The target was a rhodanese-like domain-containing protein from Hymenobacter, possibly a single domain of a longer chain, and the binder was an antibody Fv.

Target sequence: MVVLDVRTPEEFSTGHLRGAQNLNFRDPNFPSLLAGLDTTKTYVLYCASGNRSGKASVLMQEKGFRKLVNAGAYKDLKAAGVKTE

Starting design: VH: DVQLQESGPSLVKPSQTLSLTCSVTGDSVSRKLWSWIRKFPGNRLEYMGYVKVSGGAYYNPSLKSRISITRDTSKNQYYLDLNSVTTEDTATYYCANLNNGYWGQGTLVTVSA VL: DIVLTQSPATLSVTPGNSVSLSCRASQSVFLVLHWYQQKSHESPRLLIKAAVVRESGIPSRFSGSGSGTDFTLSINSVETEDFGMYFCQQDLVDPSTFGGGTKLEIK

The two are predicted to dock like this:
Amino acid sequence: MVVLDVRTPEEFSTGHLRGAQNLNFRDPNFPSLLAGLDTTKTYVLYCASGNRSGKASVLMQEKGFRKLVNAGAYKDLKAAGVKTE
Amino acid sequence: DVQLQESGPSLVKPSQTLSLTCSVTGDSVSRKLWSWIRKFPGNRLEYMGYVKVSGGAYYNPSLKSRISITRDTSKNQYYLDLNSVTTEDTATYYCANLNNGYWGQGTLVTVSA
Amino acid sequence: DIVLTQSPATLSVTPGNSVSLSCRASQSVFLVLHWYQQKSHESPRLLIKAAVVRESGIPSRFSGSGSGTDFTLSINSVETEDFGMYFCQQDLVDPSTFGGGTKLEIK
């Protein structure tokens, strides 16, 4: 399992889910950055509102990623008690 | 609009092969992960396996190589073959894409002499 | 395989009251726990994904909570259309597994 924070590096640096990997959806190279990921793993995606993570999920499905979960907004996950760092 | 529809026989004799088709409209069989799930009498659900984007498949070890899942991208269909069936294989069979929550209506297959 | 234990097996409720359904995993599934509703003669309907995220079109009276091994589906002010079966599913570890279900029925 991999937790992807698809927010900007600036957003990520101010707080993120424990163990999350940052992969900036707004990076023009985002599709190319996906090529380095193992498509057989489960990915849990989140961003600030859920909008970017939803769009990232659609793109990743089209590229053959096996299991994708849009977990929505960072603030909601933090408020629900998911550990952060 | 994505729609999945199971088709195939409703009655299969013991020792035969159960063969089902899932017809997919509104999305591409070649671009996503597509699964077979069955629901036994008594409401127990079992995940059977899936076809990968690559065309290969994953099978639940519980089915012990009796299972084959394949696809035909030109027809936008994928298939379940379950060999050597017994009455314990009587269930409602669903095709599904779990990532997006899409399920077919289900088809009841009874295995009976 | 990861075992999901749902409790109670049956839950009787008067419409308008609220209920909570439990799902416990034999090992941590983090957030990769989904909730489905299945009414008689229908296919399963995804309600909650990732333990806490309500699917588009699902009424706000449905909510999910928990992470790791203990998960809860809550239904505030149950409506008559809510009666049926509820299943949890983990999709973190292959094979994906389902709970045994909770039947929600009219009291």
């Amino acid at each position: 399992m991999v937790v992807l924070d698809v927010r900007t590096p600036e957003e990520f640096s101010t707080g993120h889910l424990r163990g999350a990997q940052n992969l900036n959806f707004r990076d023009p190279n985002f599709p190319s950055l996906l090529a380095g990921l193992d498509t057989t793993k489960t990915y849990v995606l989140y961003c600030a509102s859920g909008n970017r993570s939803g769009k990232a999920s659609v793109l990743m499905q089209e590229k053959g990623f096996r299991k994708l979960v849009n977990a929505g907004a960072y603030k909601d996950l933090k408020a629900a008690g998911v550990k952060t760092e | 609009d994505v729609q999945l529809q199971e088709s195939g026989p409703s009655l299969v004799k013991p020792s035969q092969t159960l063969s089902l088709t899932c017809s997919v409209t509104g999305d591409s069989v070649s671009r996503k992960l597509w699964s077979w799930i069955r629901k036994f009498p008594g409401n127990r659900l079992e995940y059977m396996g899936y076809v990968k984007v690559s065309g290969g498949a994953y099978y639940n070890p519980s089915l012990k190589s009796r299972i084959s899942i394949t696809r035909d991208t030109s027809k936008n269909q994928y298939y379940l073959d379950l060999n050597s069936v017994t009455t314990e294989d009587t269930a409602t069979y669903y095709c599904a894409n779990l990532n997006n929550g899409y399920w077919g209506q289900g088809t009841l297959v009874t295995v009976s002499a | 395989d990861i075992v999901l234990t749902q409790s109670p097996a049956t839950l009787s409720v008067t419409p308008g009251n609220s209920v909570s359904l439990s799902c416990r995993a034999s090992q941590s599934v983090f957030l990769v726990l989904h909730w489905y509703q299945q009414k008689s003669h229908e296919s399963p309907r995804l309600l909650i994904k990732a333990a806490v995220v309500r699917e588009s079109g699902i009424p706000s009276r449905f909510s999910g909570s928990g992470s790791g091994t203990d998960f809860t589906l809550s239904i505030n002010s149950v409506e008559t259309e809510d009666f049926g079966m509820y299943f949890c599913q983990q999709d973190l570890v292959d094979p994906s597994t389902f709970g045994g279900g909770t039947k929600l029925e009219i009291k």

The site centred on target residues Q61 to G72, running from a helix through a loop and a strand into another loop. Beside this stretch lay M1, V3, T42, V44, L77, A80 and V82. In the starting design, VH faced Q61, G64 and R66, while VL covered K67 and the largely nonpolar surface beyond it.

Numbering is sequential along each chain. Binder residues carry VH or VL, and all others belong to the target. Each variant was compared with the parent, meaning the best design up to that point. All structures and binding outcomes here were computed, and none was measured.

## VL L31H

VL L31H sharply decreased predicted affinity, and the swap was dropped. The CDR-L1 leucine had rested against target V82, whereas the histidine variant could not be placed reliably on the target. A polar ring was probably a poor substitute for an aliphatic side chain against valine.

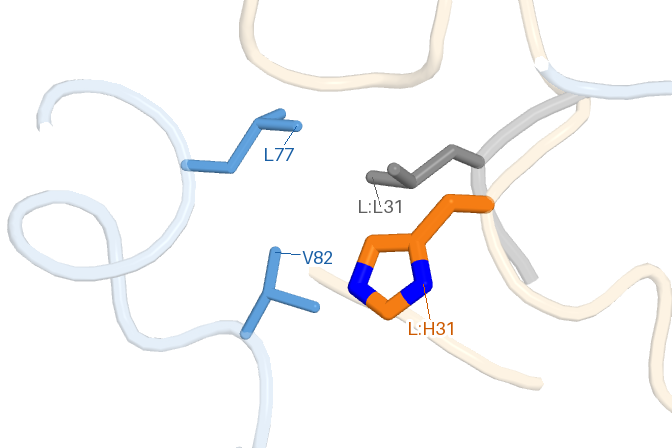
VL L31H near target L77 and V82, with the old side chain in gray, the new one in orange and target residues in blue. These views use one predicted model apiece and draw its polar contacts as dashes; the description keeps to bonds found in a majority of the models.

## VH A57T

VH A57T left predicted affinity essentially unchanged, so the parent stayed. Neither alanine nor threonine at this CDR-H2 position touched the target consistently, leaving the added hydroxyl and methyl groups little to act on.

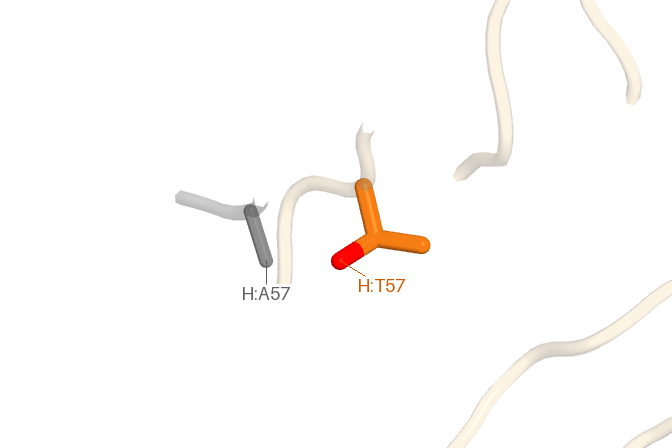
VH A57T, with no target residue near enough to be drawn.

## VH L33A

The VH L33A variant outperformed the starting design in silico and became the parent. Alanine at this CDR-H1 position still lay against target R66, as leucine had. Elsewhere, VH N99 came to rest on Q61, and VL D91 lost its salt bridge to K67. The smaller side chain may have let the interface settle differently, but the contacts gave no clear explanation.

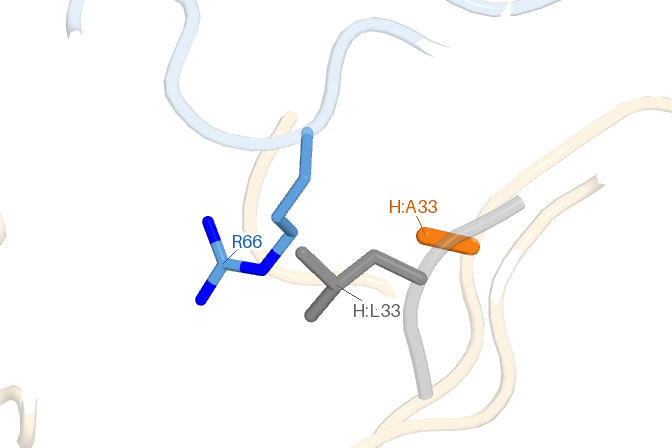
VH L33A beside target R66.

## VH A57T and VL D91N

Predicted affinity increased with VH A57T/VL D91N, and both swaps were carried forward. In CDR-L3, VL D91 had been forming a salt bridge with target R66. The asparagine instead lay against K67 and made a backbone hydrogen bond with it, while VH N99 lost its packing on Q61.

VH T57 again stayed clear of the target. Since that swap had been neutral alone, VL D91N was the likelier cause. A neutral amide may have been easier to bury here than a carboxylate.

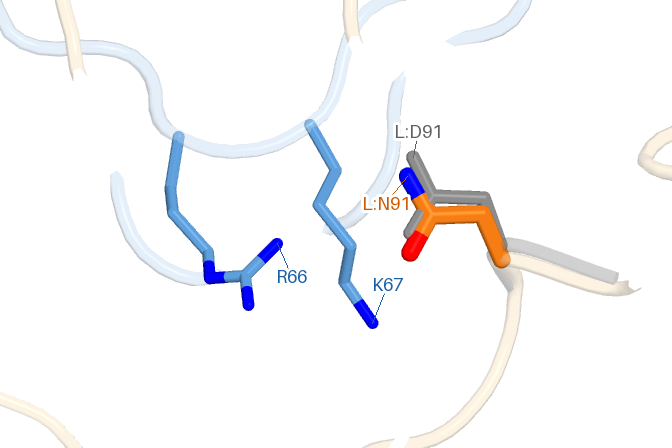
VL D91N with target R66 and K67.

## VH Y50F and VL D94P

VH Y50F/VL D94P was predicted to weaken binding greatly and was discarded. No dependable model of the complex emerged. In the parent, VH Y50 of CDR-H2 had packed and hydrogen-bonded against target R66, and VL D94 of CDR-L3 had formed salt bridges with R66 and K67. The swaps removed a hydroxyl and a negative charge while constraining a loop backbone, and their effects could not be separated.

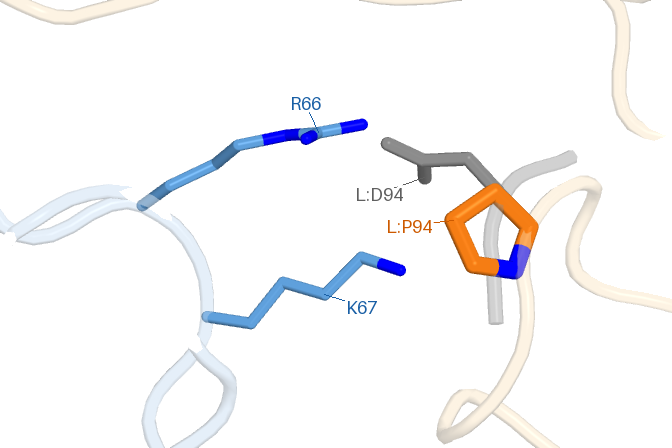
VL D94P with target R66 and K67.

## VL F30T and VL A50N

The VL F30T/A50N variant underperformed badly in silico and was not kept. Its position on the target was uncertain. VL F30 had spread across target M1, V3, V44 and V82, a hydrophobic patch too broad for threonine to cover. VL A50, in CDR-L2, had sat against A71, where asparagine added bulk and polarity. Either mismatch could have been responsible.

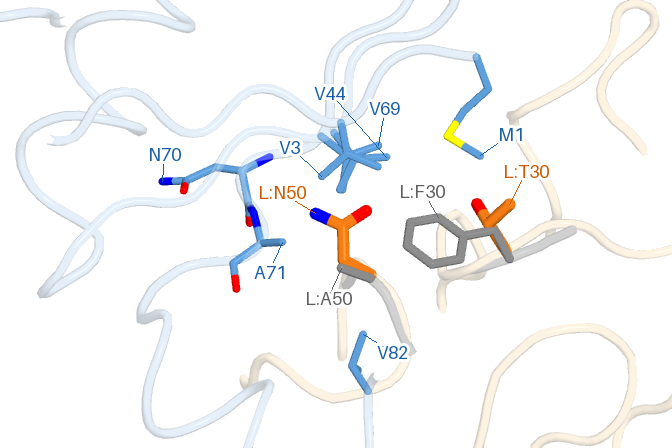
VL F30T/A50N laid onto the earlier design's pose, with target M1, V3, V44, V69, N70, A71 and V82.

## VH R31K

VH R31K made no appreciable difference to predicted affinity, and the arginine stayed. It had reached from CDR-H1 to form a salt bridge with target E62, whereas lysine simply lay against that residue. The ion pair apparently contributed little, or keeping a positive charge nearby was enough.

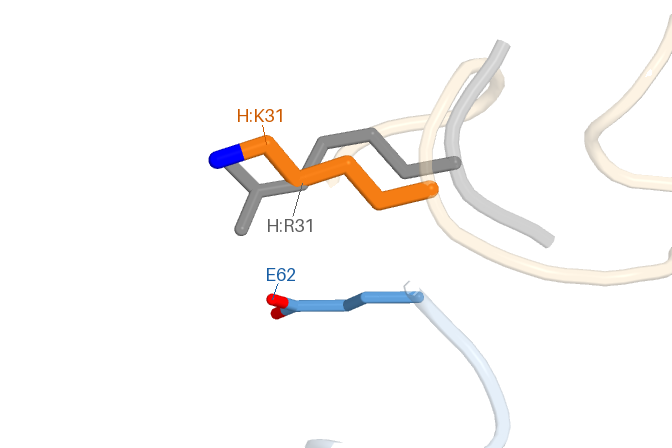
VH R31K beside target E62.

## VH N99G and VL N91Y

With VH N99G/VL N91Y, predicted affinity decreased steeply, and the parent was retained. The variant had no convincing bound arrangement. VH N99, in CDR-H3, had hydrogen-bonded to the backbone of target R66 and L68, and glycine had no side chain to do so. Tyrosine may also have crowded the space where VL N91 met K67, though neither swap was tested alone.

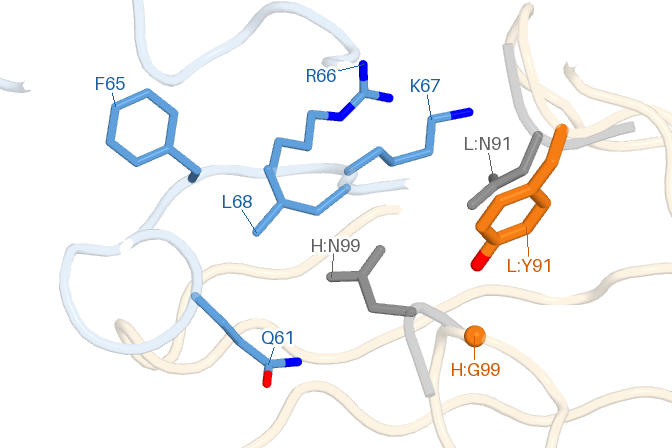
VH N99G and VL N91Y with target Q61, F65, R66, K67 and L68.

## VL D94N

VL D94N was predicted to weaken binding severely and was rejected. The aspartate's salt bridges to target R66 and K67 gave way to a hydrogen bond with K67, and VL L92 lost its backbone hydrogen bond to T42. Asparagine is nearly the same size as aspartate, so the result pointed to the negative charge as the important feature. The same substitution had been part of a gain at VL 91, suggesting that these neighbouring positions had different needs.

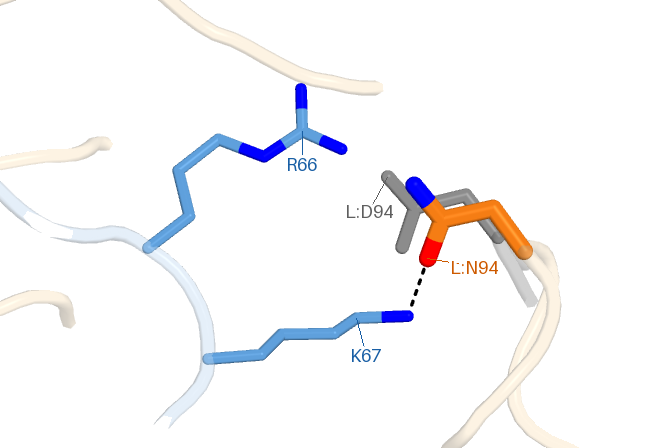
VL D94N with target R66 and K67.

## VH N99E and VL N91R

VH N99E/VL N91R underperformed the parent in silico, and neither swap was kept. The glutamate packed and formed a salt bridge with target R66, replacing the asparagine's hydrogen bonds to the R66 and L68 backbone. VL R91 only grazed T42, K67 and L68. Meanwhile VH A33 gained contact with R66, and VL D94 lost its bridge to it.

The glutamate may merely have competed for R66, and an arginine near K67 may have been repelled. Either could account for the decline.

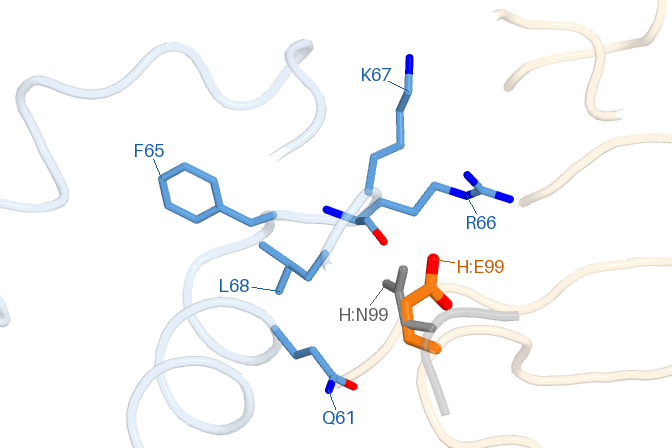
VH N99E with target Q61, F65, R66, K67 and L68.

## VL L92F

Predicted affinity decreased dramatically with VL L92F, so the leucine remained. It had nestled against target M1 and T42 while making backbone hydrogen bonds with T42 and K67. With phenylalanine, the binding mode could no longer be modelled with confidence. Both side chains are hydrophobic, so shape was the likely problem, with the rigid ring perhaps pushing CDR-L3 out of register.

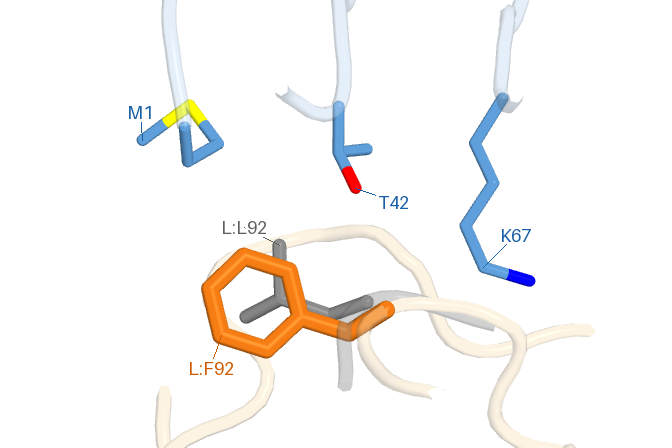
VL L92F with target M1, T42 and K67.

## VH K52D

VH K52D was predicted to strengthen binding, and this variant became the parent. The CDR-H2 lysine had made no lasting contact, but aspartate formed a salt bridge with target R66. VL D94 gave up its own bridge to R66, keeping the one to K67, and VL V52 came away from A80. The gain plausibly came from replacing a positive charge near the arginine with a partner for it.

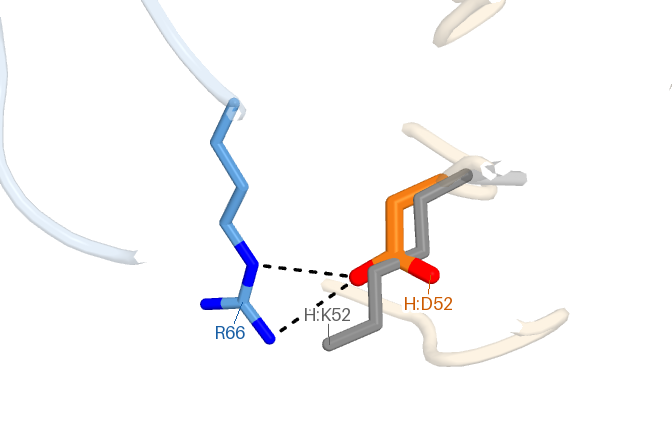
VH K52D beside target R66.

## VH N100L

VH N100L decreased predicted affinity and was set aside. The CDR-H3 asparagine had hydrogen-bonded to target Q61, which leucine only brushed. A hydrocarbon side chain cannot pair with a glutamine amide, and it seemed to offer too little packing in return.

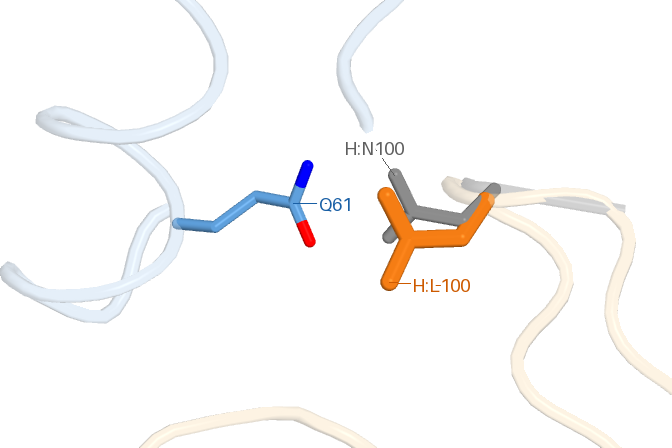
VH N100L beside target Q61.

## VH R31L and VL K49F

The VH R31L/VL K49F variant underperformed by a wide margin in silico, leaving the parent in place. VH R31 was by now only skimming target Q61 and E62, and leucine did the same. In the framework, VL F49 packed against N70, which the lysine had hardly reached. VL N91 gained packing on K67, while VL L92 lost its backbone hydrogen bond to that residue. These modest shifts did not explain so large a loss, and neither swap could be singled out.

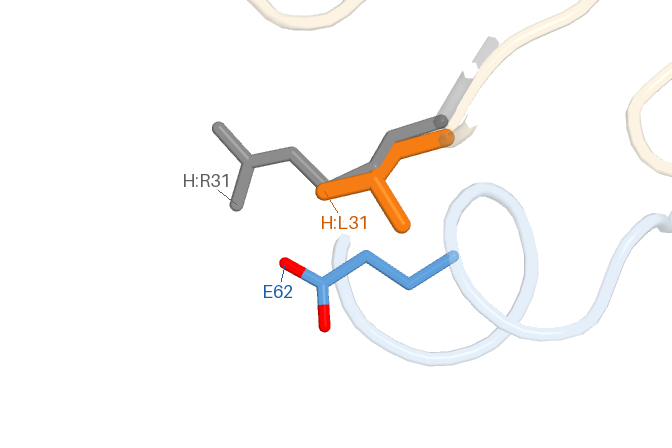
VH R31L beside target E62.

## VH A33L

VH A33L, a return to the original residue, increased predicted affinity and was carried forward. Alanine had no stable target contact in this parent, and leucine restored packing on R66. VH Y50 lost its packing and hydrogen bond with R66, while VL N91 traded its backbone hydrogen bond with K67 for packing.

The opposite swap had helped earlier, so the preference apparently depended on context. With VH D52 now engaging R66, the arginine may have been better placed to lie against leucine.

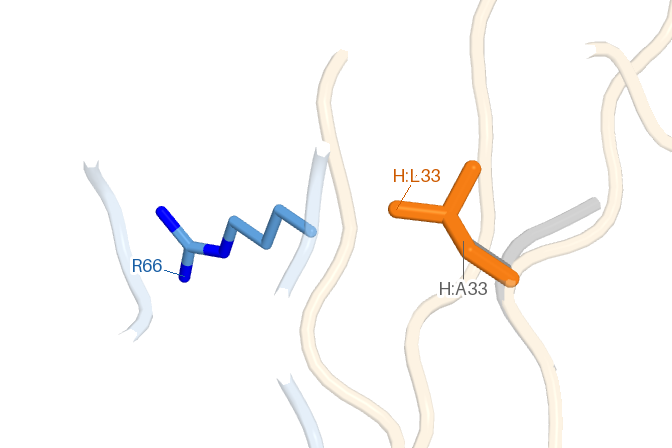
VH A33L beside target R66.

## VL V53L

VL V53L was predicted to weaken binding, and the valine was kept. Both side chains sat against target A71 from CDR-L2, so the extra length bought no new contact. Across the interface, VH N99 lost its packing on Q61. The larger residue may have nudged the Fv out of position, although the local contacts did not show why.

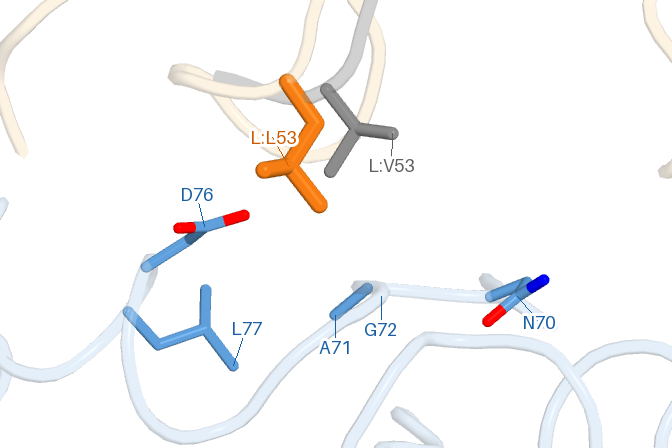
VL V53L with target N70, A71, G72, D76 and L77.

## VH L33Y

Predicted affinity decreased with VH L33Y, which was not adopted. Leucine had touched only target R66, whereas tyrosine also packed on F65 and hydrogen-bonded to the G64 backbone. VH Y50 recovered its contacts with R66, and VL N91 its backbone hydrogen bond with K67.

However, the VH D52 salt bridge to R66 disappeared, along with VH N99 packing on Q61 and the VL L92 backbone hydrogen bond to T42. The ring seemed to win its contacts at the expense of more useful ones.

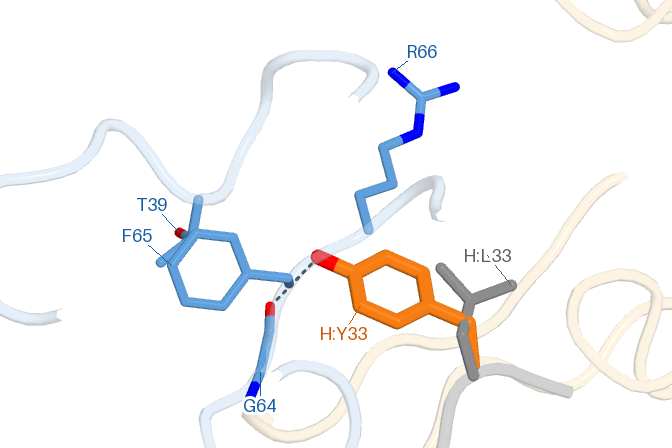
VH L33Y with target T39, G64, F65 and R66.

## VH D52Y

VH D52Y performed about as well as the parent in silico, so the aspartate stayed. Tyrosine replaced the salt bridge to target R66 with packing and a hydrogen bond. VL N91 switched from packing on K67 to hydrogen bonding, and VH N99 lost its packing on Q61. A negative charge was therefore apparently optional at VH 52, and the earlier gain may have come from engaging R66 or simply from removing the lysine.

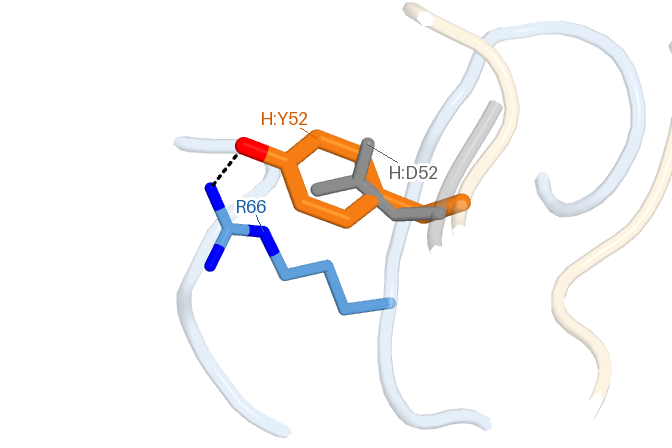
VH D52Y beside target R66.

## The resulting design

The best design overall carried VH K52D/A57T and VL D91N, with VH 33 back at leucine. Its predicted affinity was far higher than that of the starting design, and its interface was modelled with confidence.

Final design: VH: DVQLQESGPSLVKPSQTLSLTCSVTGDSVSRKLWSWIRKFPGNRLEYMGYVDVSGGTYYNPSLKSRISITRDTSKNQYYLDLNSVTTEDTATYYCANLNNGYWGQGTLVTVSA VL: DIVLTQSPATLSVTPGNSVSLSCRASQSVFLVLHWYQQKSHESPRLLIKAAVVRESGIPSRFSGSGSGTDFTLSINSVETEDFGMYFCQQNLVDPSTFGGGTKLEIK

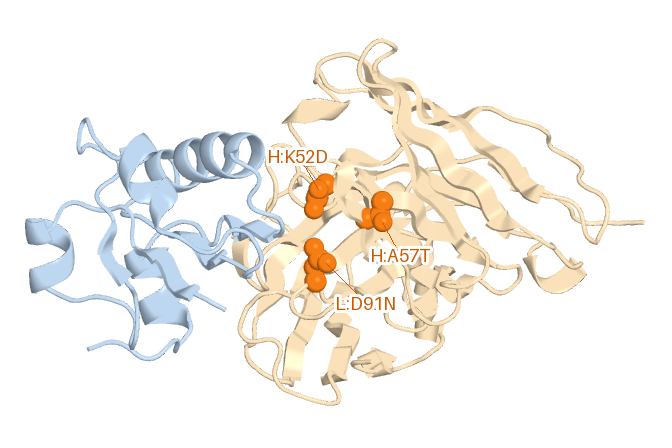
The whole final complex, with the target in pale blue, the binder in pale orange and side chains that differ from the start as orange spheres.

## What this target wants

The predictions favored distinct partners for target R66 and K67. At VL 94 they favored aspartate, which ended up paired with K67. At VH 52, either aspartate or tyrosine could engage R66, supported by leucine at VH 33 in the final context. VL 91 appeared best suited to a compact, neutral amide, although its swaps always came with others.

Along the target backbone and at Q61, the models favored the hydrogen-bonding asparagines at VH 99 and VH 100, with more direct evidence for the latter. On the nonpolar side they favored closely fitting hydrophobes: VL L31 on V82, VL L92 on M1 and T42, and VL V53 on A71. VL F30 over the M1, V3, V44 and V82 patch and VL A50 on A71 probably belonged with these, but were only changed together. VH 57 and the choice of basic residue at VH 31 mattered little.

The predictions argued against neutralizing VL D94, keeping lysine at VH 52, and putting histidine at VL 31 or leucine at VH 100. They also disfavored extra bulk at VL 92 and VL 53, and tyrosine at VH 33, where new contacts came at the cost of existing ones.